# Side-chain choices in a minibinder for a TetR family regulator

The target is a TetR family transcription regulator from Lactobacillaceae.

Target sequence: MRKDAQINQQKILTAARQLFAARSIETVSMKDIATAAGIGPGTLYRHYAHKSTLCLALVTDRVATFIKTNQVYLTTTSVGAAARFDHVIGEYLAIREHNMALLMNVEAGEPGRRQFYQSELYQQLCDLLTQLVRDLKPTLSKPACEFQADMLIAMLKGTSYAFQRQWRGRSQSELLAQLHALMVTE

Starting binder, the first reference: MKIEKFDYDNENPTPEDVIKALMIFASSREEAEEFLKRYAEKHGKKSTYTLPEIADLVLELAEENKKKRQ

The predicted pose of the binder on its target:
């Protein structure tokens, strides 16, 4: 990526982050972001075709770092599988909580939703959670572990997560305890 | 069940934040501090890091620890 494109990318991400912190994402237009970033709308659209892809970009480093550090954790830790589950899922819940609006916009909007599910990032998340399940259930087939990882992700998608937190009133600690009880069967 | 965890929403971690992340993988705070010190000697002292750098530091520490086990 050329240096001027990297500068524009950072201007866009900074402006979007500031606007989304000040207003709901639904009320912020791509034009608002271009204006705040000090760039033309054409330049913005060359970087991010849609608001959903911009929302994905805003969480990418956070999710990627979570995945990479926990890939190392699962290969180096001496704690048992139940404790591994609690550590990884606890961090995942924190990401969901702090990025709920951004992730809901990714998950609800095209083309961001399709780009996310087709991304290397999403595949890496699936692989991490599949390994977590394989550690818990060493006699389960890999495809079955993949299915359970898919269900963990699905249970924690933005609308499901918000339902548990907001409508059911469950704390993050209670959600972790319930997910532990569901997945850690002994 | 309380779990100590790294704050992945802190996009400009300080050296103290980096040490906390490394402590998940190090045997002691001293080991994490010593590792970051050696890293800074090679790459220069920094007041802030990035999340990708956290991932790189964690991988490098894990690799270093594998070599000690040989």
């Amino acid at each position: 990526m050329r240096k001027d494109a990297q500068i524009n990318q950072q201007k866009i991400l900074t402006a979007a982050r500031q606007l989304f912190a000040a207003r709901s994402i639904e009320t912020v237009s791509m034009k608002d972001i271009a204006t705040a970033a000090g760039i033309g709308p054409g330049t913005l659209y060359r970087h991010y075709a849609h608001k959903s892809t911009l929302c994905l970009a805003l969480v990418t480093d956070r999710v990627a770092t979570f995945i990479k550090t926990n890939q190392v954790y699962l290969t180096t830790t001496s704690v048992g599988a139940a404790a591994r589950f609690d550590h990884v899922i606890g961090e995942y819940l924190a990401i969901r909580e702090h990025n709920m609006a951004l992730l809901m916009n990714v998950e609800a909007g095209e083309p961001g939703r399709r780009q996310f599910y087709q991304s290397e990032l999403y595949q890496q998340l699936c692989d991490l959670l599949t390994q977590l399940v394989r550690d818990l259930k060493p006699t389960l087939s890999k495809p079955a572990c993949e299915f359970q990882a898919d269900m963990l992700i699905a249970m924690l998608k933005g609308t499901s997560y918000a339902f548990q937190r907001q409508w059911r009133g469950r704390s993050q600690s209670e959600l972790l305890a319930q997910l532990h009880a569901l997945m850690v069967t002994e | 069940m309380k779990i100590e965890k790294f704050d992945y929403d802190n996009e400009n971690p300080t050296p103290e934040d980096v040490i906390k992340a490394l402590m998940i993988f190090a045997s002691s705070r001293e080991e994490a501090e010593e590792f970051l010190k050696r890293y800074a000697e090679k790459h220069g002292k920094k007041s802030t890091y990035t999340l990708p750098e956290i991932a790189d530091l964690v991988l490098e520490l894990a690799e270093e620890n594998k070599k000690k086990r040989q």

All structures and outcomes here are computed predictions, and binding has not been measured.

## Trial 1

What happens when the binder takes E11S in a loop, I24N in helix 1 and L59F in helix 3?

Result: The set is predicted to impair binding. In the reference, E11 forms salt bridges with target R17 and R62, while I24 rests against target H87 and L59 against target V72. The variant cannot be placed reliably. Losing the negative charge beside two arginines is a plausible cost, but the three effects cannot be separated.

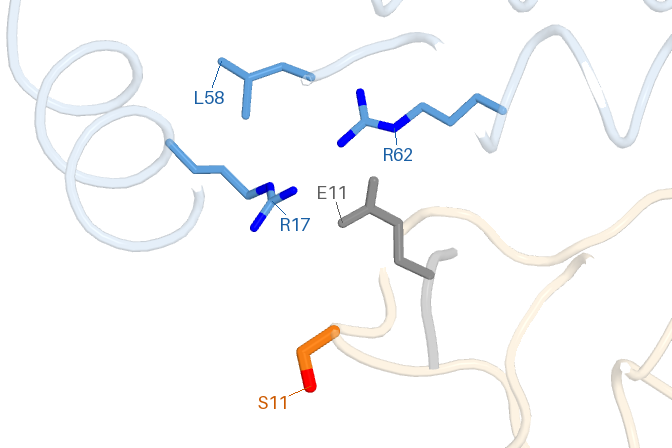
E11S near target R17 and R62, laid onto the reference pose, with the old side chain gray, the new one orange and target residues blue. Here and below, any dashes link polar atoms that lie close in one sampled model; some don't hold up in repeat predictions, and the text doesn't count them.

## Trial 2

How does the binder respond to the loop mutations M1P, I3F and Y8W?

Result: Predicted binding weakens. Originally, M1 touches target D86 and H180, and I3 touches target D86 and H87. Binder Y8 nestles among target T65, F66, E91 and I95, hydrogen bonding to T69 and E91. Tryptophan may be too bulky there, though the variant offers no dependable pose to confirm it.

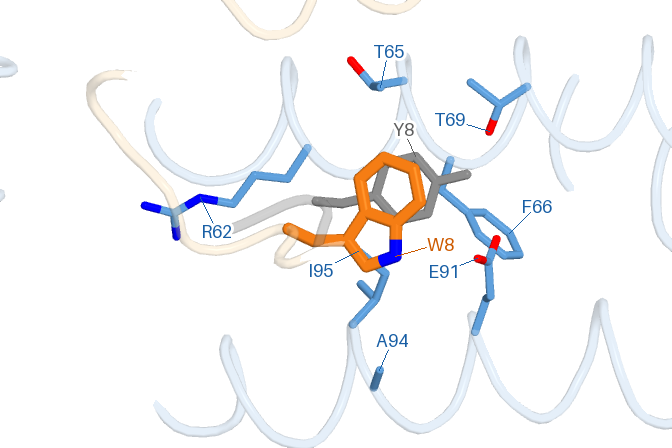
Y8W among target T65, F66, T69, E91 and I95.

## Trial 3

What do M1S, D9E and E11P do in the binder's loop region?

Result: Together they are predicted to impair binding, and the pose becomes uncertain. Reference D9 pairs with target R62 and hydrogen bonds to target H98 and N99. Glutamate keeps that charge but reaches farther, proline removes E11's charge and constrains the backbone, and serine shortens the side chain at position 1. Any of these could contribute.

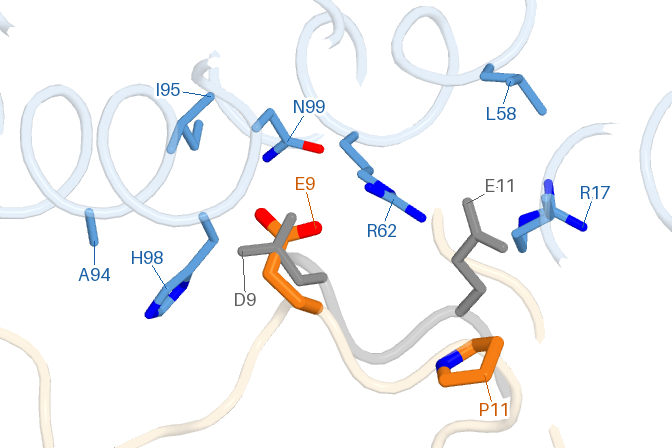
D9E and E11P, laid onto the reference pose, near target R17, R62, H98 and N99.

## Trial 4

What follows from changing three consecutive binder loop residues with I3Q, E4F and K5N?

Result: Binding is expected to suffer. In the reference, I3 lies against target D86 and H87, E4 only grazes H87, and K5 runs along target G90, E91 and A94. No reliable new contacts emerge. Shorter, neutral asparagine may be a poor substitute for lysine beside acidic E91, but it is not tested alone.

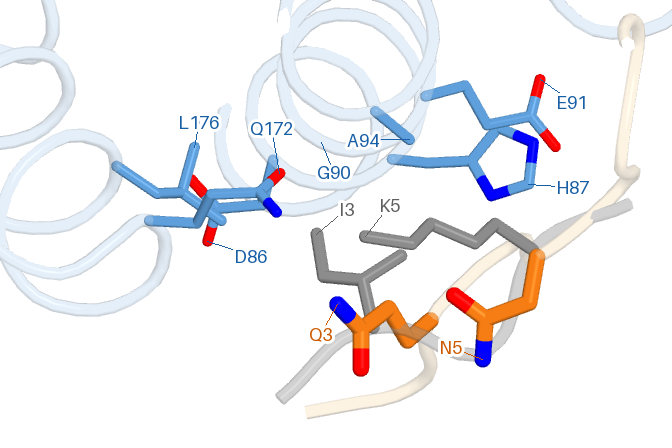
I3Q and K5N, laid onto the reference pose, near target D86, H87, G90 and E91.

## Trial 5

How does the binder fare with F6W in the loop, F25R in helix 1 and I54M in helix 3?

Result: This combination impairs predicted binding and leaves the placement unresolved. Reference F6 hydrogen bonds to target E91 through its backbone, I54 touches target T65, and F25 covers target T69, V72 and Y73. A charged arginine probably suits that largely nonpolar patch less well than phenylalanine, although the other mutations may also matter.

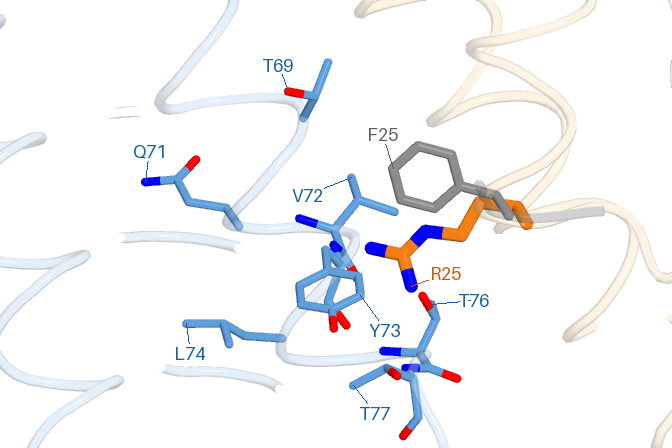
F25R, laid onto the reference pose, beside target T69, V72 and Y73.

## Trial 6

What if the binder combines K5L and E11P in the loop with L59E in helix 3?

Result: The prediction is weaker binding, with no trustworthy pose. K5L removes a positive charge near target E91, E11P removes the partner of target R17 and R62, and L59E puts a carboxylate where leucine meets target V72. Each is a conceivable chemical mismatch.

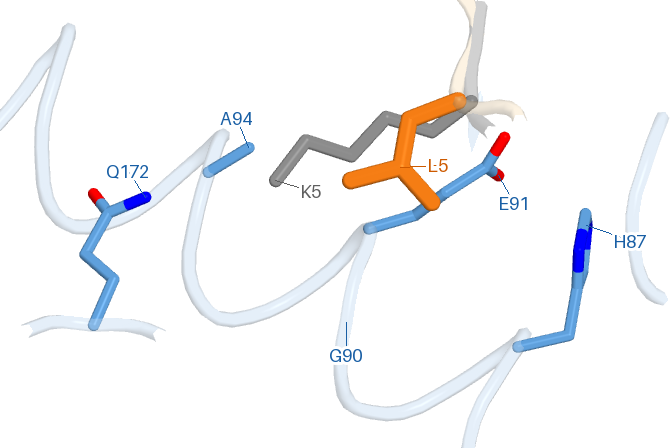
K5L near target G90, E91 and A94.

## Trial 7

What does I54L alone do in the binder's helix 3?

Result: Predicted binding is essentially unchanged, and the reference stays. I54 touches target T65, whereas leucine makes no lasting contact. Binder M1 also loses target D86, and binder I3 loses both D86 and H87. The neutral outcome suggests that these contacts contribute little.

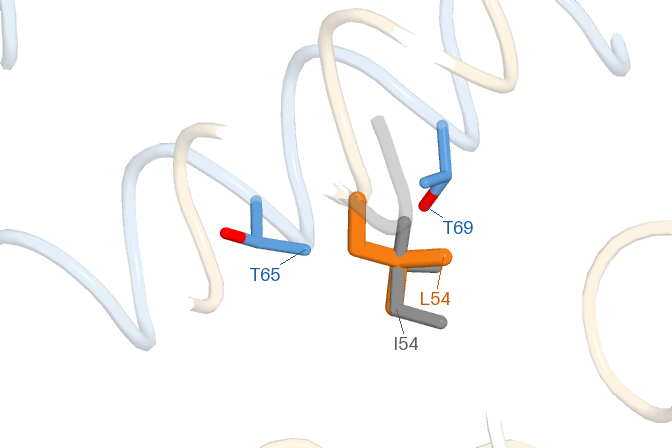
I54L beside target T65 and T69.

## Trial 8

What comes of pairing K5R in the binder's loop with I54Q in helix 3?

Result: The pair is predicted to impair binding, and its contacts cannot be assigned. Arginine preserves the charge near target E91 but has a broader tip. Since trial 7 gives up position 54's contact with target T65 at no clear cost, arginine's shape or glutamine's polarity seems a likelier cause than that contact alone.

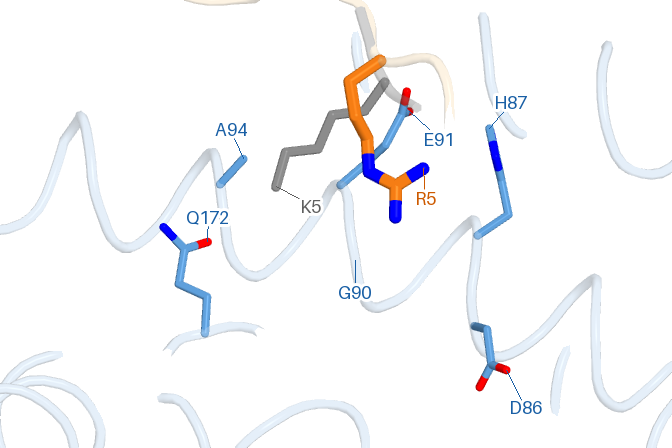
K5R near target H87, G90, E91 and A94.

## Trial 9

How does shortening two binder side chains, with E11D in the loop and I54V in helix 3, affect the design?

Result: It is predicted to improve binding, and both mutations enter the reference. D11 keeps the salt bridges to target R17 and R62 without glutamate's additional packing against R62. V54 has no consistent target contact, binder I3 loses target D86 and H87, and binder K5 loses target E91. The shorter acid may hold the arginines with less flexibility, but the contacts do not explain the gain or apportion it.

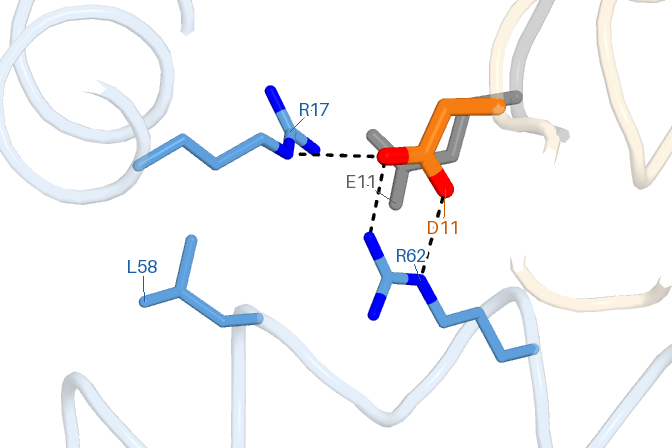
E11D with target R17, L58 and R62.

## Trial 10

What is the effect of Y8R and D9N in the binder's loop?

Result: Predicted binding falls sharply, and no dependable pose remains. Reference Y8 fits against target T65, F66, E91 and I95, while D9 hydrogen bonds to target H98 and N99. Asparagine can still form hydrogen bonds, so replacing the aromatic ring with a flexible, charged chain is the more suspect change, though it is not isolated.

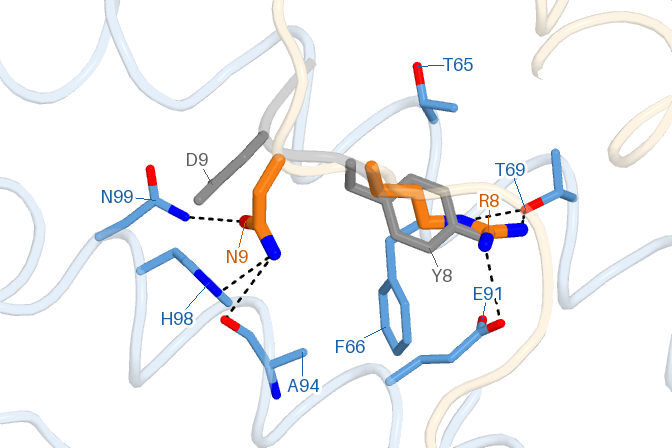
Y8R and D9N near target F66, E91, H98 and N99.

## Trial 11

What does the single binder loop mutation D9L do?

Result: Leucine is predicted to impair binding. Its side chain cannot make aspartate's hydrogen bonds to target H98 and N99, and the variant has no well-defined placement. As the only change, it suggests that position 9 prefers a small polar residue.

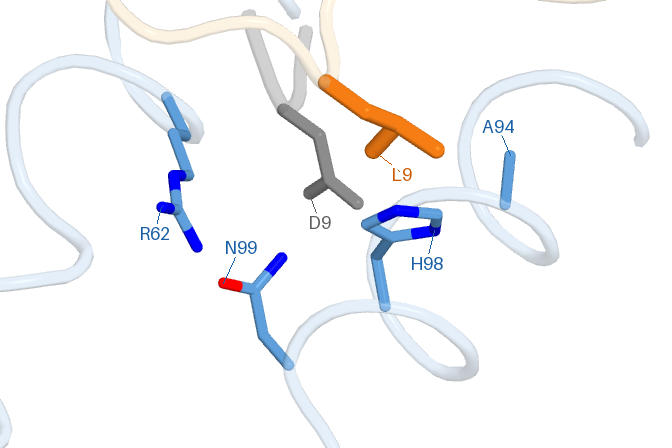
D9L beside target H98 and N99.

## Trial 12

How do D9P and D11E act together in the binder's loop?

Result: They greatly impair predicted binding, leaving the pose in doubt. D11E restores the starting glutamate, which can pair with target R17 and R62. Proline removes a polar side chain beside target H98 and N99 and restricts the backbone. It may distort the loop, while the reversal may surrender some of trial 9's gain.

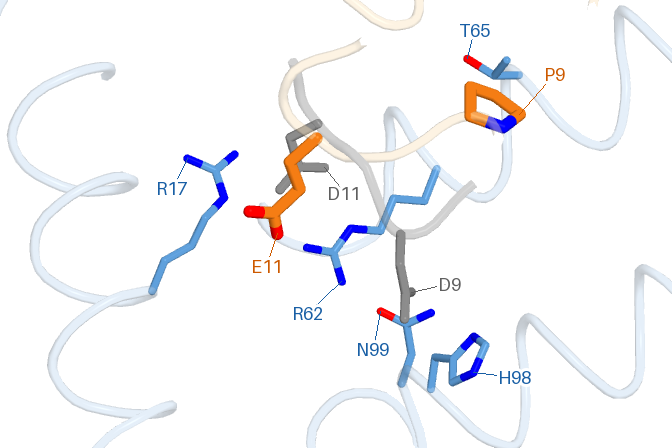
D9P and D11E, laid onto the reference pose, near target R17, R62, H98 and N99.

## Trial 13

What happens with A21L alone in the binder's helix 1?

Result: Binding is predicted to improve greatly, and L21 joins the reference. Alanine has no persistent target contact, and leucine only brushes target T69, although binder I24 now settles against target Y73. These modest changes do not fully explain so large a gain. The bigger hydrophobic side chain may fill space and steady helix 1 against the target.

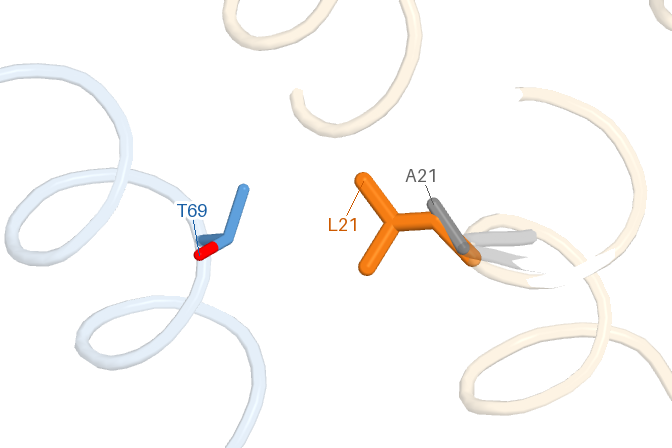
A21L beside target T69.

## Trial 14

What if three binder side chains shrink, with D9S and D11A in the loop and L21V in helix 1?

Result: A large loss of binding is predicted, without a reliable pose. Reference D9 contacts target H98 and N99, where serine could still hydrogen bond. Alanine, however, cannot keep D11's salt bridges to target R17 and R62, and valine lacks leucine's reach toward target T69. Those two losses are plausible causes, with their shares unknown.

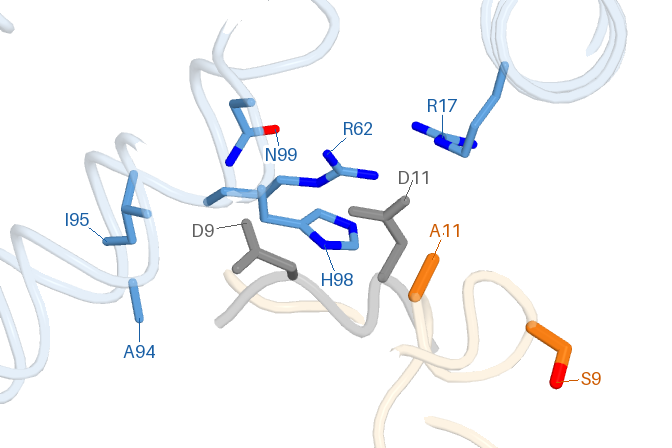
D9S and D11A, laid onto the reference pose, near target R17, R62, H98 and N99.

## Trial 15

How does the binder fare with Y8F and D9S in the loop and N65D in helix 3?

Result: The three are predicted to improve binding and are carried into the reference. F8 loses tyrosine's hydrogen bonds to target T69 and E91 but stays against T65, F66, E91 and I95. S9, like aspartate, touches target H98 and hydrogen bonds to N99. Binder position 65 has no stable target contact before or after, and binder A55 loses target T65.

The contacts leave the gain unexplained. Still, serine's acceptance here suggests that trial 14's loss comes mainly from D11A, L21V or both.

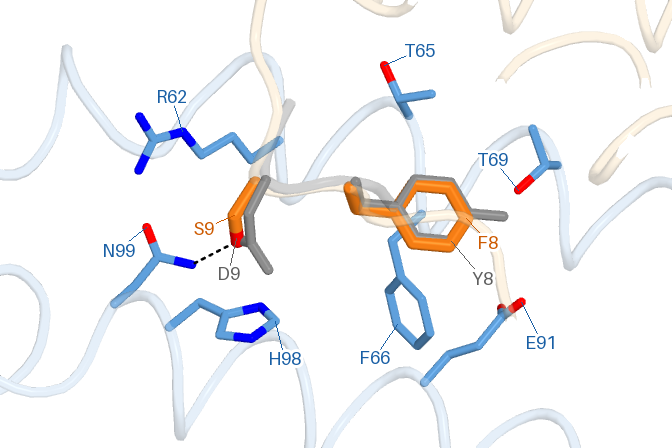
Y8F and D9S near target F66, T69, E91, H98 and N99.

## Trial 16

What do V54N and V58E do in the binder's helix 3?

Result: They severely impair modelled binding. In this reference, V54 touches target T65, and V58 sits against target T69 and V72. The variant cannot be positioned with confidence. Burying an amide and a carboxylate in place of two valines probably costs favorable interactions with water, though neither mutation is tested separately.

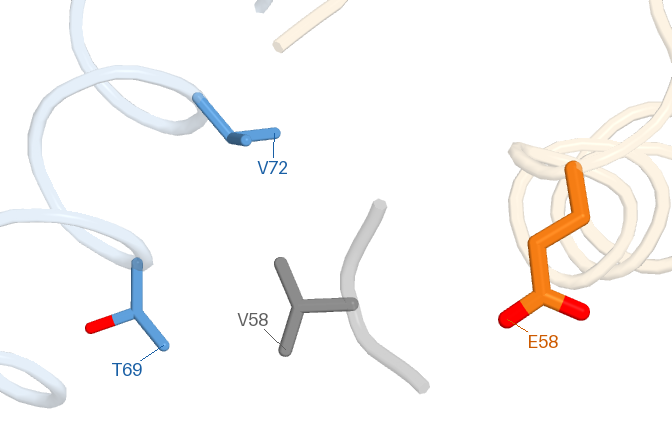
V58E, laid onto the reference pose, beside target T69 and V72.

## Trial 17

What changes when F8Y returns a hydroxyl to the binder's loop?

Result: Predicted binding stays about level, so the reference keeps F8. Tyrosine retains the ring's contacts, adds packing against target T69 and regains hydrogen bonds to target T69 and E91. Those bonds may only repay the cost of taking the hydroxyl out of water. This also suggests that Y8F alone does not account for trial 15's gain.

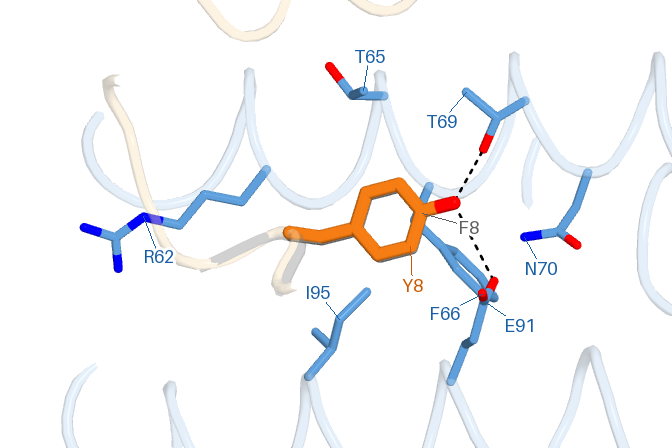
F8Y among target T65, F66, T69, E91 and I95.

## Trial 18

How does the binder respond to F8V in the loop, F25W in helix 1 and V58W in helix 3?

Result: Binding is predicted to be strongly impaired, and no convincing pose emerges. Valine has less surface than F8 to offer target F66 and I95. Meanwhile, F25 and V58 both touch target V72, so two tryptophans could crowd that patch. Underfilling, overfilling or both may be responsible.

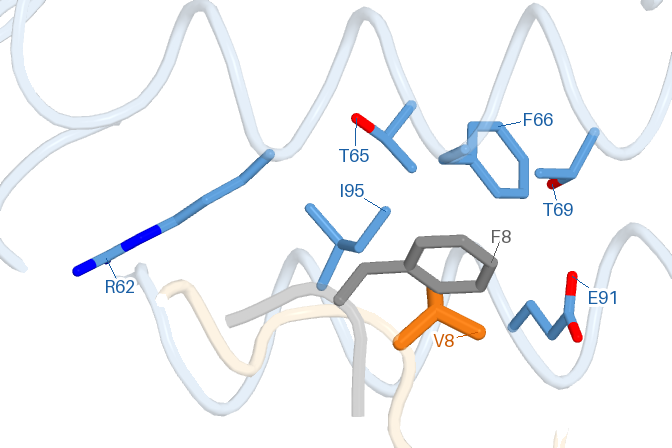
F8V among target T65, F66, E91 and I95.

## What the target wants from a binder

The best design overall comes from trial 15. It carries Y8F, D9S, E11D, A21L, I54V and N65D, and is predicted to bind far better than the start.

Final sequence: MKIEKFDFSNDNPTPEDVIKLLMIFASSREEAEEFLKRYAEKHGKKSTYTLPEVADLVLELAEEDKKKRQ

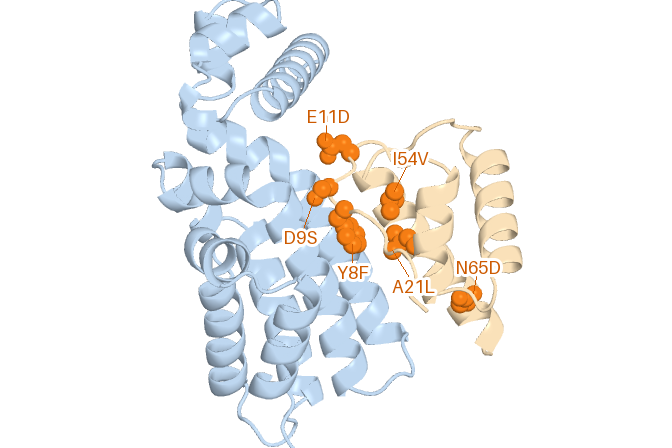
The whole final complex, with the target pale blue, the binder pale orange and side chains that differ from the start as orange spheres.

In the binder's loop, the predictions favor phenylalanine or tyrosine at position 8, against target T65, F66, E91 and I95. Position 9 suits a small polar residue, serine or aspartate, beside target H98 and N99, with binder D7 also hydrogen bonding to H98. Position 11 favors an acid, aspartate in the best design, to pair with target R17 and R62.

On the binder's helices, the predictions favor hydrophobic side chains. Leucine at position 21 gives the clearest single gain despite little direct contact. Binder I24 and F25 cover target Y73, F25 and V58 share target V72, and V58 also meets target T69. Binder L51, P52, V54 and A55 line the target's D61, R62, T65 and K68, although only position 54 among them is varied, accepting valine, isoleucine or leucine.

The predictions argue against leucine at binder position 9. With less certainty, because the mutations come in groups, they also disfavor proline at 9 or 11, losing the acid at 11, valine or arginine at 8, polar or charged residues at 25, 54 and 58, and tryptophan at 8, 25 or 58.